# Designing a minibinder against a TfoX N-terminal domain

The binder covers one face of the target, a TfoX N-terminal domain-containing protein from Micrococcales. The exposed edge of a strand there offers backbone hydrogen bonds, and beside it lies a greasy patch rich in methionine, with a phenylalanine and a tryptophan. Arginines, lysines and histidines are scattered around that patch.

Target sequence: MAAAERPARDALAARIRELLDGRVVREVSMFGSRAFMVDERMAVTAGKDGELLVHVAPSRHAELIESTAAEQAFMGERTMGPGWLHVAPEHVQAEDALQFWVDVSLERAG

The starting design is a 67-residue minibinder: a short strand, two helices and connecting loops.

Starting binder sequence: QEVIDLDALSEAEKRRVARRGREISRRKANPDFDEFSPEELLFVMAAGFYDAERNGRPPMSPEGAAQ

The two are predicted to dock like this:
């Protein structure tokens, strides 16, 4: 119950929450991170230092790695596999950048 | 609208959550996180974030994997 001194995470989470307004969202605080579940699917997670975890359709993984600053997401030494992307804080500062990532996280695989 | 706060658990409960997440992850040794159900995913991710905090490693990034 220590005071959560994570201003970068909290700021990013607030921005994500606004972009998800009107949707059915469940937030989960996980030891420094804040995950956003949309319709029972984890869409994005705000990391403790303001980084973003983005869950995309696996078919978008390779092209997004190639065309953006996103990189393969890991949990420890283990890859999270296709469709899980890590975006450093400096690449989600602009609101249109964050909007892009939130929108991509909500795309349905065809 | 629902908020789940794992940080509000006691330390013993946090360790149990982390243990369960590690057990789930081991049983599905395939690295694709899309194979987890929503609840399994939450436990697996919670365990990963818990361990990253303990080890002082950046979660979710390639730097944590490279050591």
């Amino acid at each position: 119950m220590a005071a959560a001194e994570r201003p970068a995470r909290d700021a990013l989470a607030a921005r994500i929450r606004e972009l998800l307004d009107g949707r059915v969202v469940r937030e989960v605080s996980m030891f420094g991170s804040r995950a956003f579940m949309v319709d029972e699917r984890m869409a994005v997670t705000a990391g403790k230092d303001g980084e973003l975890l983005v869950h995309v359709a696996p078919s978008r993984h390779a092209e997004l790695i190639e065309s953006t600053a996103a990189e393969q997401a890991f949990m420890g030494e283990r890859t999270m596999g296709p469709g899980w992307l890590h975006v450093a804080p400096e690449h989600v500062q602009a609101e249109d950048a964050l909007q892009f990532w939130v929108d991509v996280s909500l795309e349905r695989a065809g | 609208q629902e908020v789940i706060d794992l940080d509000a658990l006691s330390e013993a409960e946090k360790r149990r959550v982390a243990r369960r997440g590690r057990e789930i992850s081991r049983r599905k040794a395939n690295p694709d996180f899309d194979e987890f159900s929503p609840e399994e995913l939450l436990f697996v991710m919670a365990a990963g974030f818990y361990d990253a905090e303990r080890n002082g490693r950046p979660p979710m990034s390639p730097e944590g994997a490279a050591q």

In the starting model, binder residues Glu2, Ile4 and Leu6 pair with the target's strand edge from Glu27 to Ser29. Helix 2 of the binder lies over target residues Met30, Met37, Met42 and Met75, and binder Phe33 sits among Met75, Arg78, Met80 and Trp84 of the target.

All structures and effects described here were computed by a structure prediction model, and none has been confirmed by experiment. Each trial made its substitutions in the parent, meaning the best design so far, and a variant became the new parent only if it was predicted to bind better.

## Trial 1: asparagine 30 to lysine, glutamate 39 to aspartate

Asn30, in the loop after helix 1, made a backbone hydrogen bond to target Arg78. Glu39, on helix 2, had no steady contact with the target. The pair of substitutions was predicted to be tolerated, with affinity about unchanged, and the starting design remained the parent. Lys30 came only marginally near Arg78, and Asp39 still touched nothing. Lysine and arginine are both positively charged, so a closer approach there would probably bring little benefit.

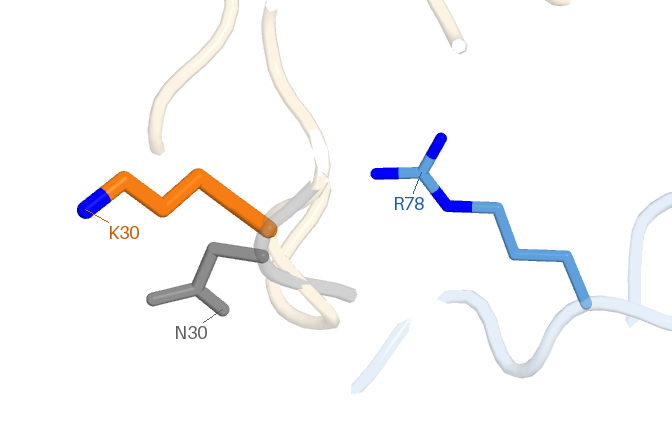
Asparagine 30 to lysine near target Arg78, with the old side chain in gray, the new one in orange and the target residue in blue. Throughout, dashed lines are the polar contacts of just the one model drawn; the text goes by what most predictions agree on, which may be fewer bonds.

## Trial 2: glutamate 2 to histidine, arginine 57 to tyrosine

Glu2, on the binder's strand, packed against target Arg26 and paired through its backbone with target Glu27. Arg57, in the loop after helix 2, made only fleeting contact with Lys48 and Glu77 of the target. The modelled interface neither improved nor deteriorated noticeably, so the parent stayed. His2 kept both of the contacts made by Glu2, while Tyr57 settled against target Gly76. The preserved backbone pairing may explain why position 2 accepted a different side chain.

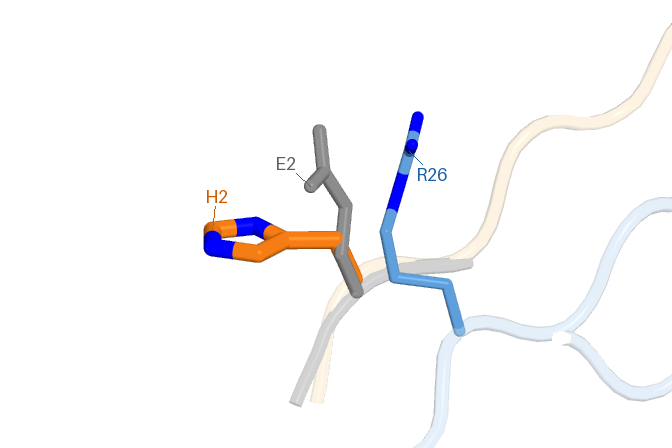
Glutamate 2 to histidine beside target Arg26.

## Trial 3: serine 25 to aspartate, phenylalanine 49 to tyrosine

Ser25, on helix 1, hydrogen-bonded to target Arg78 through both backbone and side chain. Phe49, on helix 2, was buried against target Met30, Ser33, Thr45 and Met75. The double variant was predicted to bind worse and was dropped. Asp25 did form a salt bridge with Arg78, and Tyr49 kept its neighbors and added target Phe31. However, binder Phe33 lost its packing on Met75 and Arg78 and its backbone pairing with Met80. That loss probably outweighed the new charge pair, though the two substitutions cannot be separated.

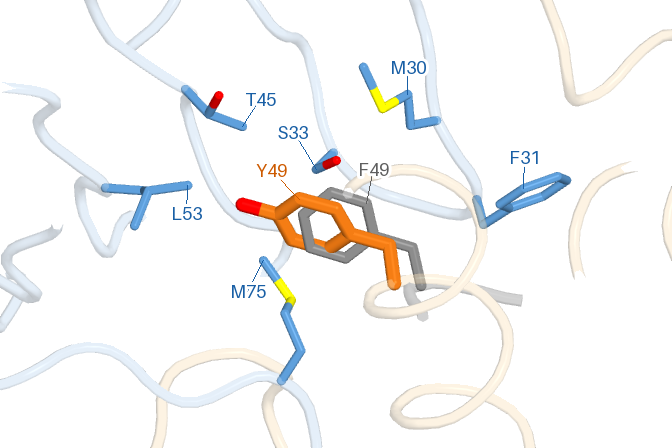
Phenylalanine 49 to tyrosine among target residues Met30, Phe31, Ser33, Thr45, Leu53 and Met75.

## Trial 4: lysine 14 to leucine, proline 31 to threonine

Lys14, on helix 1, lay against target Phe31, and Pro31, in the following loop, packed on target Thr79. Together the substitutions were predicted to be damaging, and the parent was kept. Leu14 still covered target Phe31, and Thr31 gained a backbone hydrogen bond to Arg78. Elsewhere, binder Leu6 and Ala46 both came away from target Phe31. Thinner packing around that aromatic ring is a plausible cause, but neither substitution can be singled out.

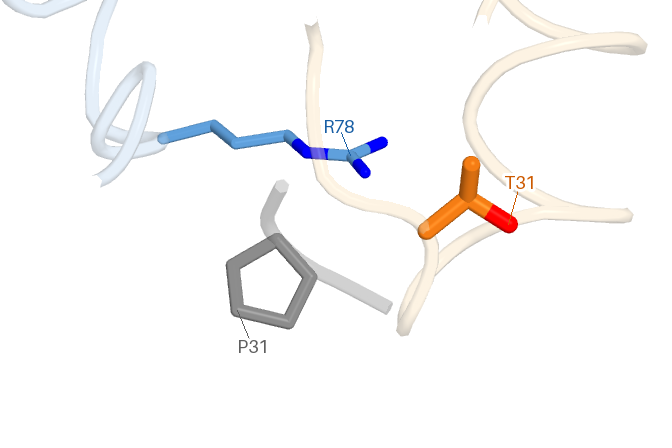
Proline 31 to threonine near target Arg78, with the old binder laid onto the new pose.

## Trial 5: proline 31 to valine, glutamate 53 to isoleucine

Pro31 again started from its packing on target Thr79. Glu53, on helix 2, formed salt bridges with target Arg6 and Lys48. This variant was expected neither to enhance nor to reduce affinity, and the parent did not change. Val31 made a backbone hydrogen bond to Arg78, while Ile53 gave up the charge pairs and packed on target Phe31. A new apolar contact may have roughly paid for the lost salt bridges.

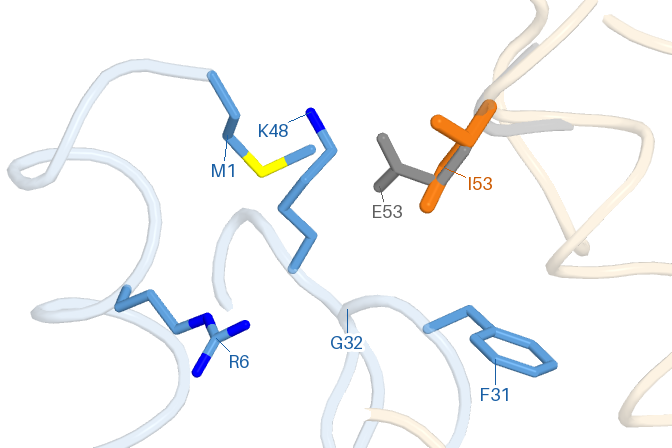
Glutamate 53 to isoleucine near target residues Met1, Arg6, Phe31, Gly32 and Lys48.

## Trial 6: valine 3 to leucine, leucine 42 to isoleucine

Val3, on the binder's strand, scarcely reached target Glu27. Leu42, on helix 2, packed on target Met30 and Met37. The modelled interface improved, and this variant became the new parent. Leu3 now packed on both Glu27 and Arg34, Ile42 moved its contact to target Val28, and binder Asp7 gained a hydrogen bond to Ser29. Leucine's greater length probably helped at position 3, although the share owed to Ile42 is unknown.

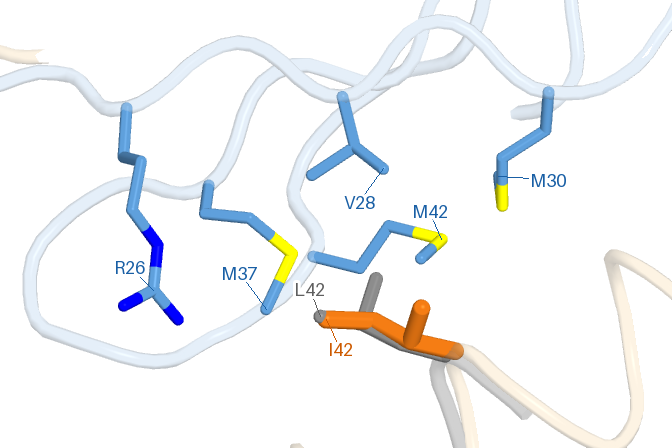
Leucine 42 to isoleucine near target residues Arg26, Val28, Met30, Met37 and Met42.

## Trial 7: leucine 3 to tyrosine, serine 61 to arginine

The recently introduced Leu3 packed on target Glu27 and Arg34, and Ser61, in the C-terminal loop, touched target His86. The substitutions were predicted to be tolerated without a clear gain, leaving the parent in place. Tyr3 kept those contacts and added packing and a hydrogen bond to Ser29. Arg61 stayed on His86. In exchange, binder Asp7 lost its own hydrogen bond to Ser29, and Arg57 lost a salt bridge with target Glu77, so gains and losses may have cancelled.

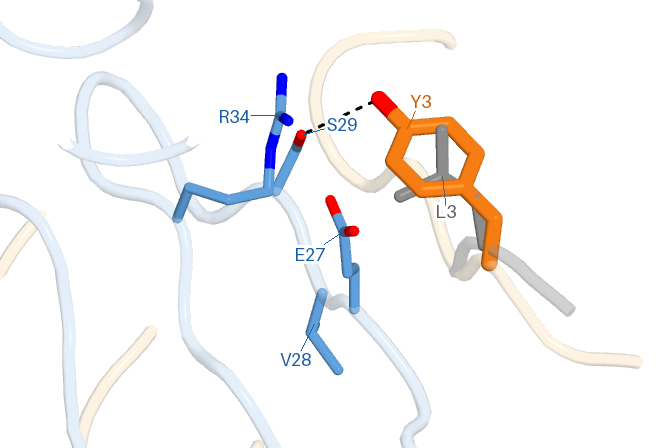
Leucine 3 to tyrosine near target residues Glu27, Val28, Ser29 and Arg34.

## Trial 8: phenylalanine 49 to methionine, alanine 65 to aspartate

In this parent, Phe49 packed on target Met30, Ser33 and Met75, while Ala65, near the C-terminus, touched Phe74 and Glu77. Predicted affinity was about the same, and the parent was retained. Met49 held on to Met30 and Ser33 and exchanged Met75 for target Phe31. Asp65 lost its contacts. Methionine is also large and apolar, which may be why it could stand in for phenylalanine.

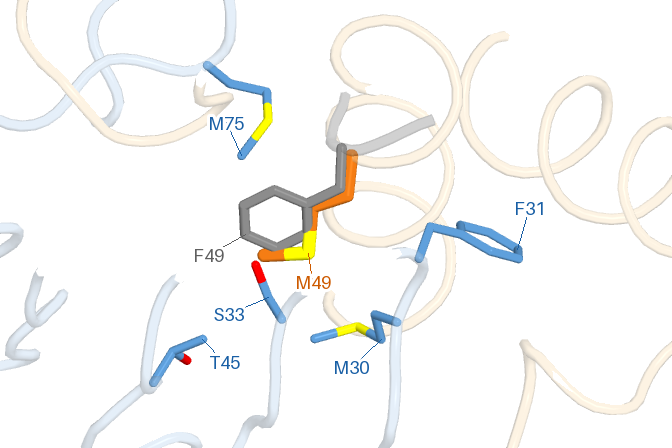
Phenylalanine 49 to methionine among target residues Met30, Phe31, Ser33, Thr45 and Met75.

## Trial 9: aspartate 7 to isoleucine, proline 31 to phenylalanine

Asp7, in the loop after the strand, hydrogen-bonded to target Ser29 and to the backbone of target Phe31, and also packed on that residue. The binder's Pro31 made a backbone hydrogen bond to Arg78 and packed against it. The variant was predicted to bind worse and was set aside. Ile7 had no steady contact, whereas the binder's new Phe31 kept the backbone hydrogen bond. Binder Ile4 also lost its pairing with Glu27. Isoleucine's side chain cannot hydrogen-bond, a likely part of the problem.

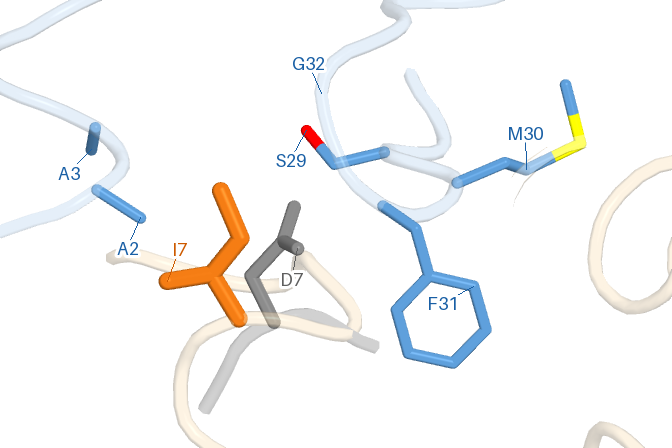
Aspartate 7 to isoleucine near target residues Ala2, Ala3, Ser29, Met30, Phe31 and Gly32.

## Trial 10: lysine 14 to tryptophan, phenylalanine 33 to valine

Lys14 rested on target Phe31. Phe33, in the loop leading to helix 2, packed on target Met75, Arg78, Met80 and Trp84 and paired with Met80 through its backbone. The modelled interface deteriorated severely, and the parent stood. The prediction gave no trustworthy placement for this variant, so there were no new contacts to interpret. Valine's smaller size may have left the Phe33 site poorly filled, but the tryptophan could equally be at fault.

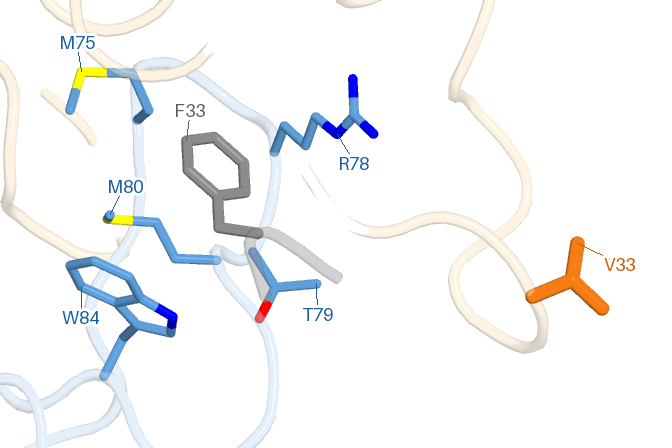
Phenylalanine 33 to valine, with the variant laid onto the earlier design's pose, near target residues Met75, Arg78, Thr79, Met80 and Trp84.

## Trial 11: proline 31 to alanine, aspartate 34 to asparagine

Pro31 made its backbone hydrogen bond to Arg78 and packed on it, and Asp34, at the start of the loop before helix 2, hydrogen-bonded to target His55 and Trp84. The combination was predicted to be advantageous and became the parent. Ala31 retained the backbone hydrogen bond but not the packing. Asn34 kept both earlier partners and added a side-chain hydrogen bond to the backbone of target Pro82. That extra bond is a reasonable explanation, though the contribution of Ala31 was not isolated.

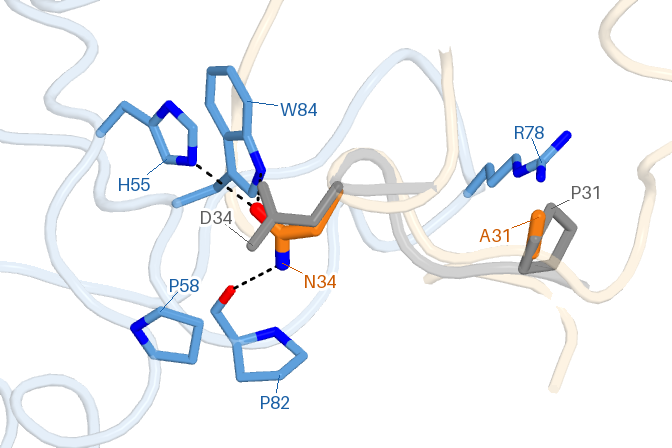
Aspartate 34 to asparagine and proline 31 to alanine near target residues His55, Pro58, Arg78, Pro82 and Trp84.

## Trial 12: phenylalanine 33 to valine, arginine 57 to lysine

Phe33 still had its four packing partners and its backbone pairing with Met80, while Arg57 had no steady contact. Affinity was expected to be reduced, and the parent was unchanged. Val33 touched only Met80 and Trp84 and lost the backbone pairing. Lys57 merely approached target Lys48. Since position 57 contributed so little, the smaller side chain at 33 is the likelier cause.

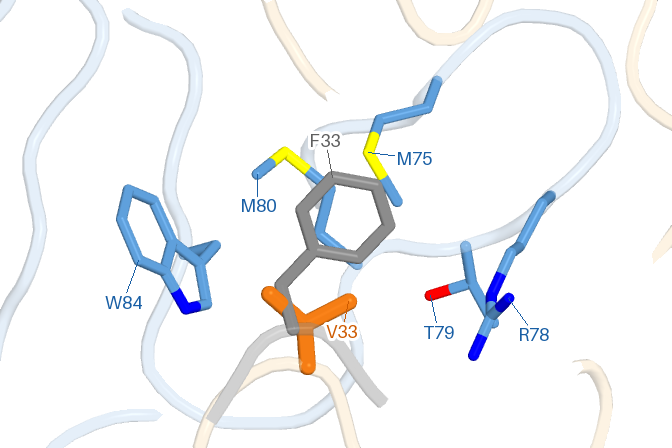
Phenylalanine 33 to valine near target residues Met75, Arg78, Thr79, Met80 and Trp84.

## Trial 13: tyrosine 50 to glutamate, glycine 64 to valine

Tyr50, on helix 2, packed on target Phe31, and Gly64, in the C-terminal loop, just grazed target Phe74. This pair was predicted to be damaging and was not carried forward. Glu50 still lay against Phe31, Val64 reached nothing, and the neighboring Ala65 lost Phe74. A charged side chain is probably a poorer partner for an aromatic ring than tyrosine.

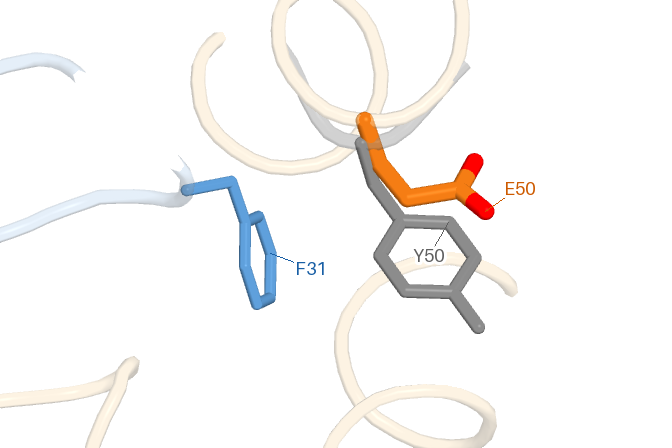
Tyrosine 50 to glutamate beside target Phe31.

## Trial 14: phenylalanine 33 to tyrosine, phenylalanine 49 to tryptophan

Both phenylalanines were in their usual places, Phe33 against Met75, Arg78, Met80 and Trp84, and Phe49 against Met30, Ser33 and Met75. The double variant was predicted to bind worse, so the parent survived. Tyr33 reproduced every contact of Phe33. Trp49 gained Gly47 and a hydrogen bond to target Ser33 but lost Met75. The contacts do not settle the matter; tryptophan's extra bulk is one possible cause.

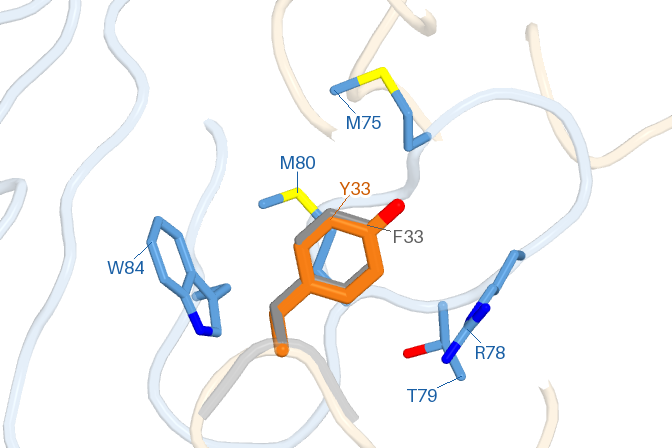
Phenylalanine 33 to tyrosine near target residues Met75, Arg78, Thr79, Met80 and Trp84.

## Trial 15: glutamate 2 to proline, proline 58 to asparagine

Glu2 paired through its backbone with target Val25 and Glu27 and packed on Arg26, while Pro58, in the loop after helix 2, had no steady contact. The substitutions were predicted to be neutral overall, and the parent was kept. Pro2 retained only the pairing with Glu27. Asn58 packed on target Lys48 and hydrogen-bonded to Asp49 and Glu51. Proline's backbone has less capacity for hydrogen bonding, which may have offset the new contacts at 58.

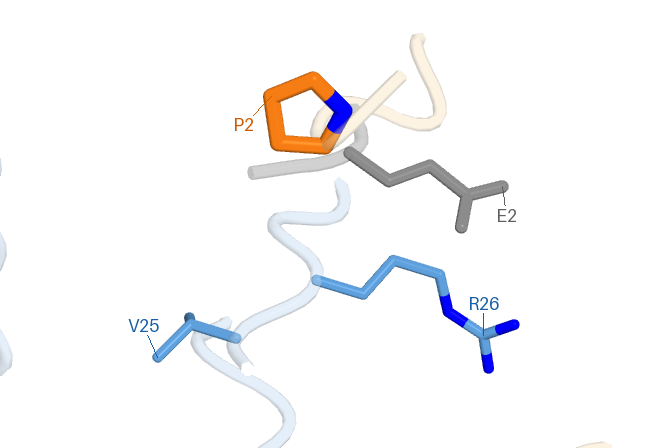
Glutamate 2 to proline near target residues Val25 and Arg26.

## Trial 16: proline 38 to arginine, proline 58 to asparagine

Pro38, at the start of helix 2, came only loosely near target Met37 and Glu40, and Pro58 was again without a steady partner. No meaningful change in affinity was predicted, and the parent held. Arg38 packed on both neighbors and formed a salt bridge with Glu40, but it also sat close to the like-charged Arg26. Asn58 made the same contacts as before. Repulsion between the arginines may have cancelled some of the benefit.

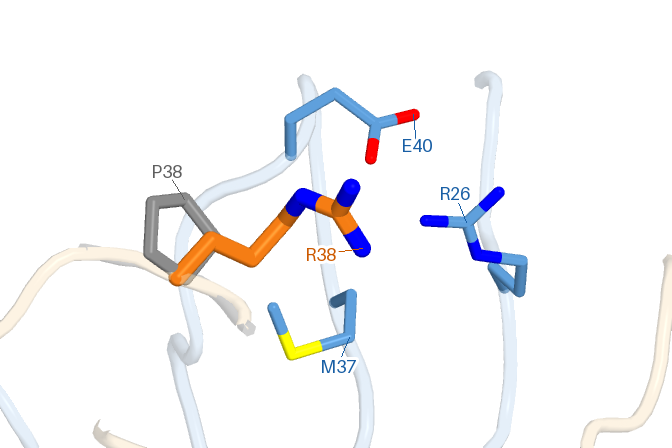
Proline 38 to arginine near target residues Arg26, Met37 and Glu40.

## Trial 17: proline 58 to asparagine, proline 59 to alanine

Pro58 lacked a steady contact, and its neighbor Pro59 brushed against target Glu51 and Phe74. The modelled interface improved, and this variant became the parent. Asn58 again packed on Lys48 and hydrogen-bonded to Asp49 and Glu51, while Ala59 paired through its backbone with Gly76. Binder Met60 exchanged its pairing with Phe74 for a backbone hydrogen bond to His86. The polar asparagine suits this polar stretch, but because it had brought no gain alongside other substitutions, Ala59 may matter too.

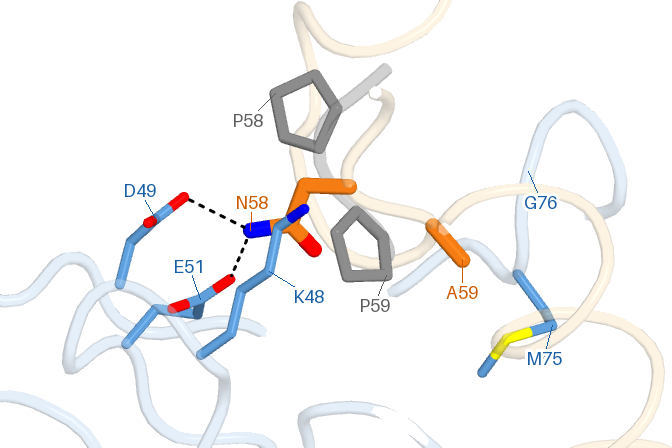
Proline 59 to alanine and proline 58 to asparagine near target residues Lys48, Asp49, Glu51, Met75 and Gly76.

## The final design

The variant from trial 17 was the best overall and was predicted to bind far better than the starting design. It carries leucine 3, alanine 31, asparagine 34, isoleucine 42, asparagine 58 and alanine 59.

Final binder sequence: QELIDLDALSEAEKRRVARRGREISRRKANADFNEFSPEELIFVMAAGFYDAERNGRNAMSPEGAAQ

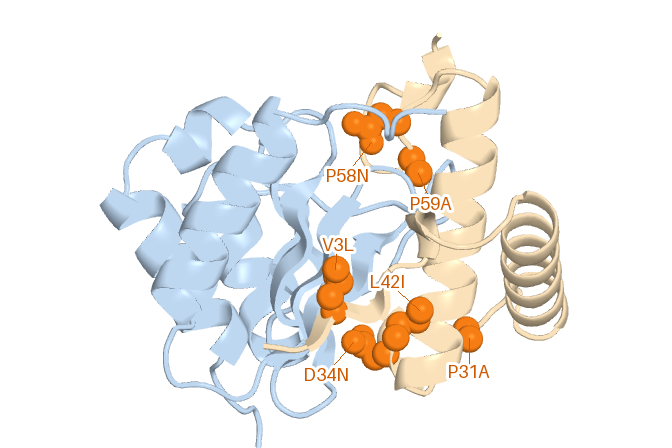
The whole final complex, with the target in pale blue, the binder in pale orange and the side chains that differ from the start as orange spheres.

## What this target wants from a binder

The predictions favor a large aromatic side chain at binder position 33, to fill the site formed by target Met75, Arg78, Met80 and Trp84. Phenylalanine was never bettered there: valine did worse in both its trials, and tyrosine did worse alongside a change at 49. Position 49 favors a bulky apolar residue against target Met30 and Ser33. Phenylalanine and methionine scored alike, while tyrosine and tryptophan appeared only in weaker variants.

Around target Phe31, the predictions favor keeping Lys14, Asp7 and Tyr50. Replacements at each were damaging, always with a second substitution present. Leucine at 3 is favored for its reach to Glu27 and Arg34, and tyrosine is an apparent equal.

Polar side chains suit the rim. Asparagine at 34 can meet His55, Trp84 and the backbone of Pro82, and asparagine at 58 meets Lys48, Asp49 and Glu51, most promisingly with alanine at 59. At 31, a small alanine is favored, though its own effect remains unproven. Position 2 tolerates varied side chains, and the salt bridges of Glu53 seem replaceable.

What to avoid is shrinking Phe33, removing the hydrogen-bonding side chain at 7, or placing a negative charge at 50. A new salt bridge is no guarantee either: those gained at 25 and 38 brought no predicted improvement.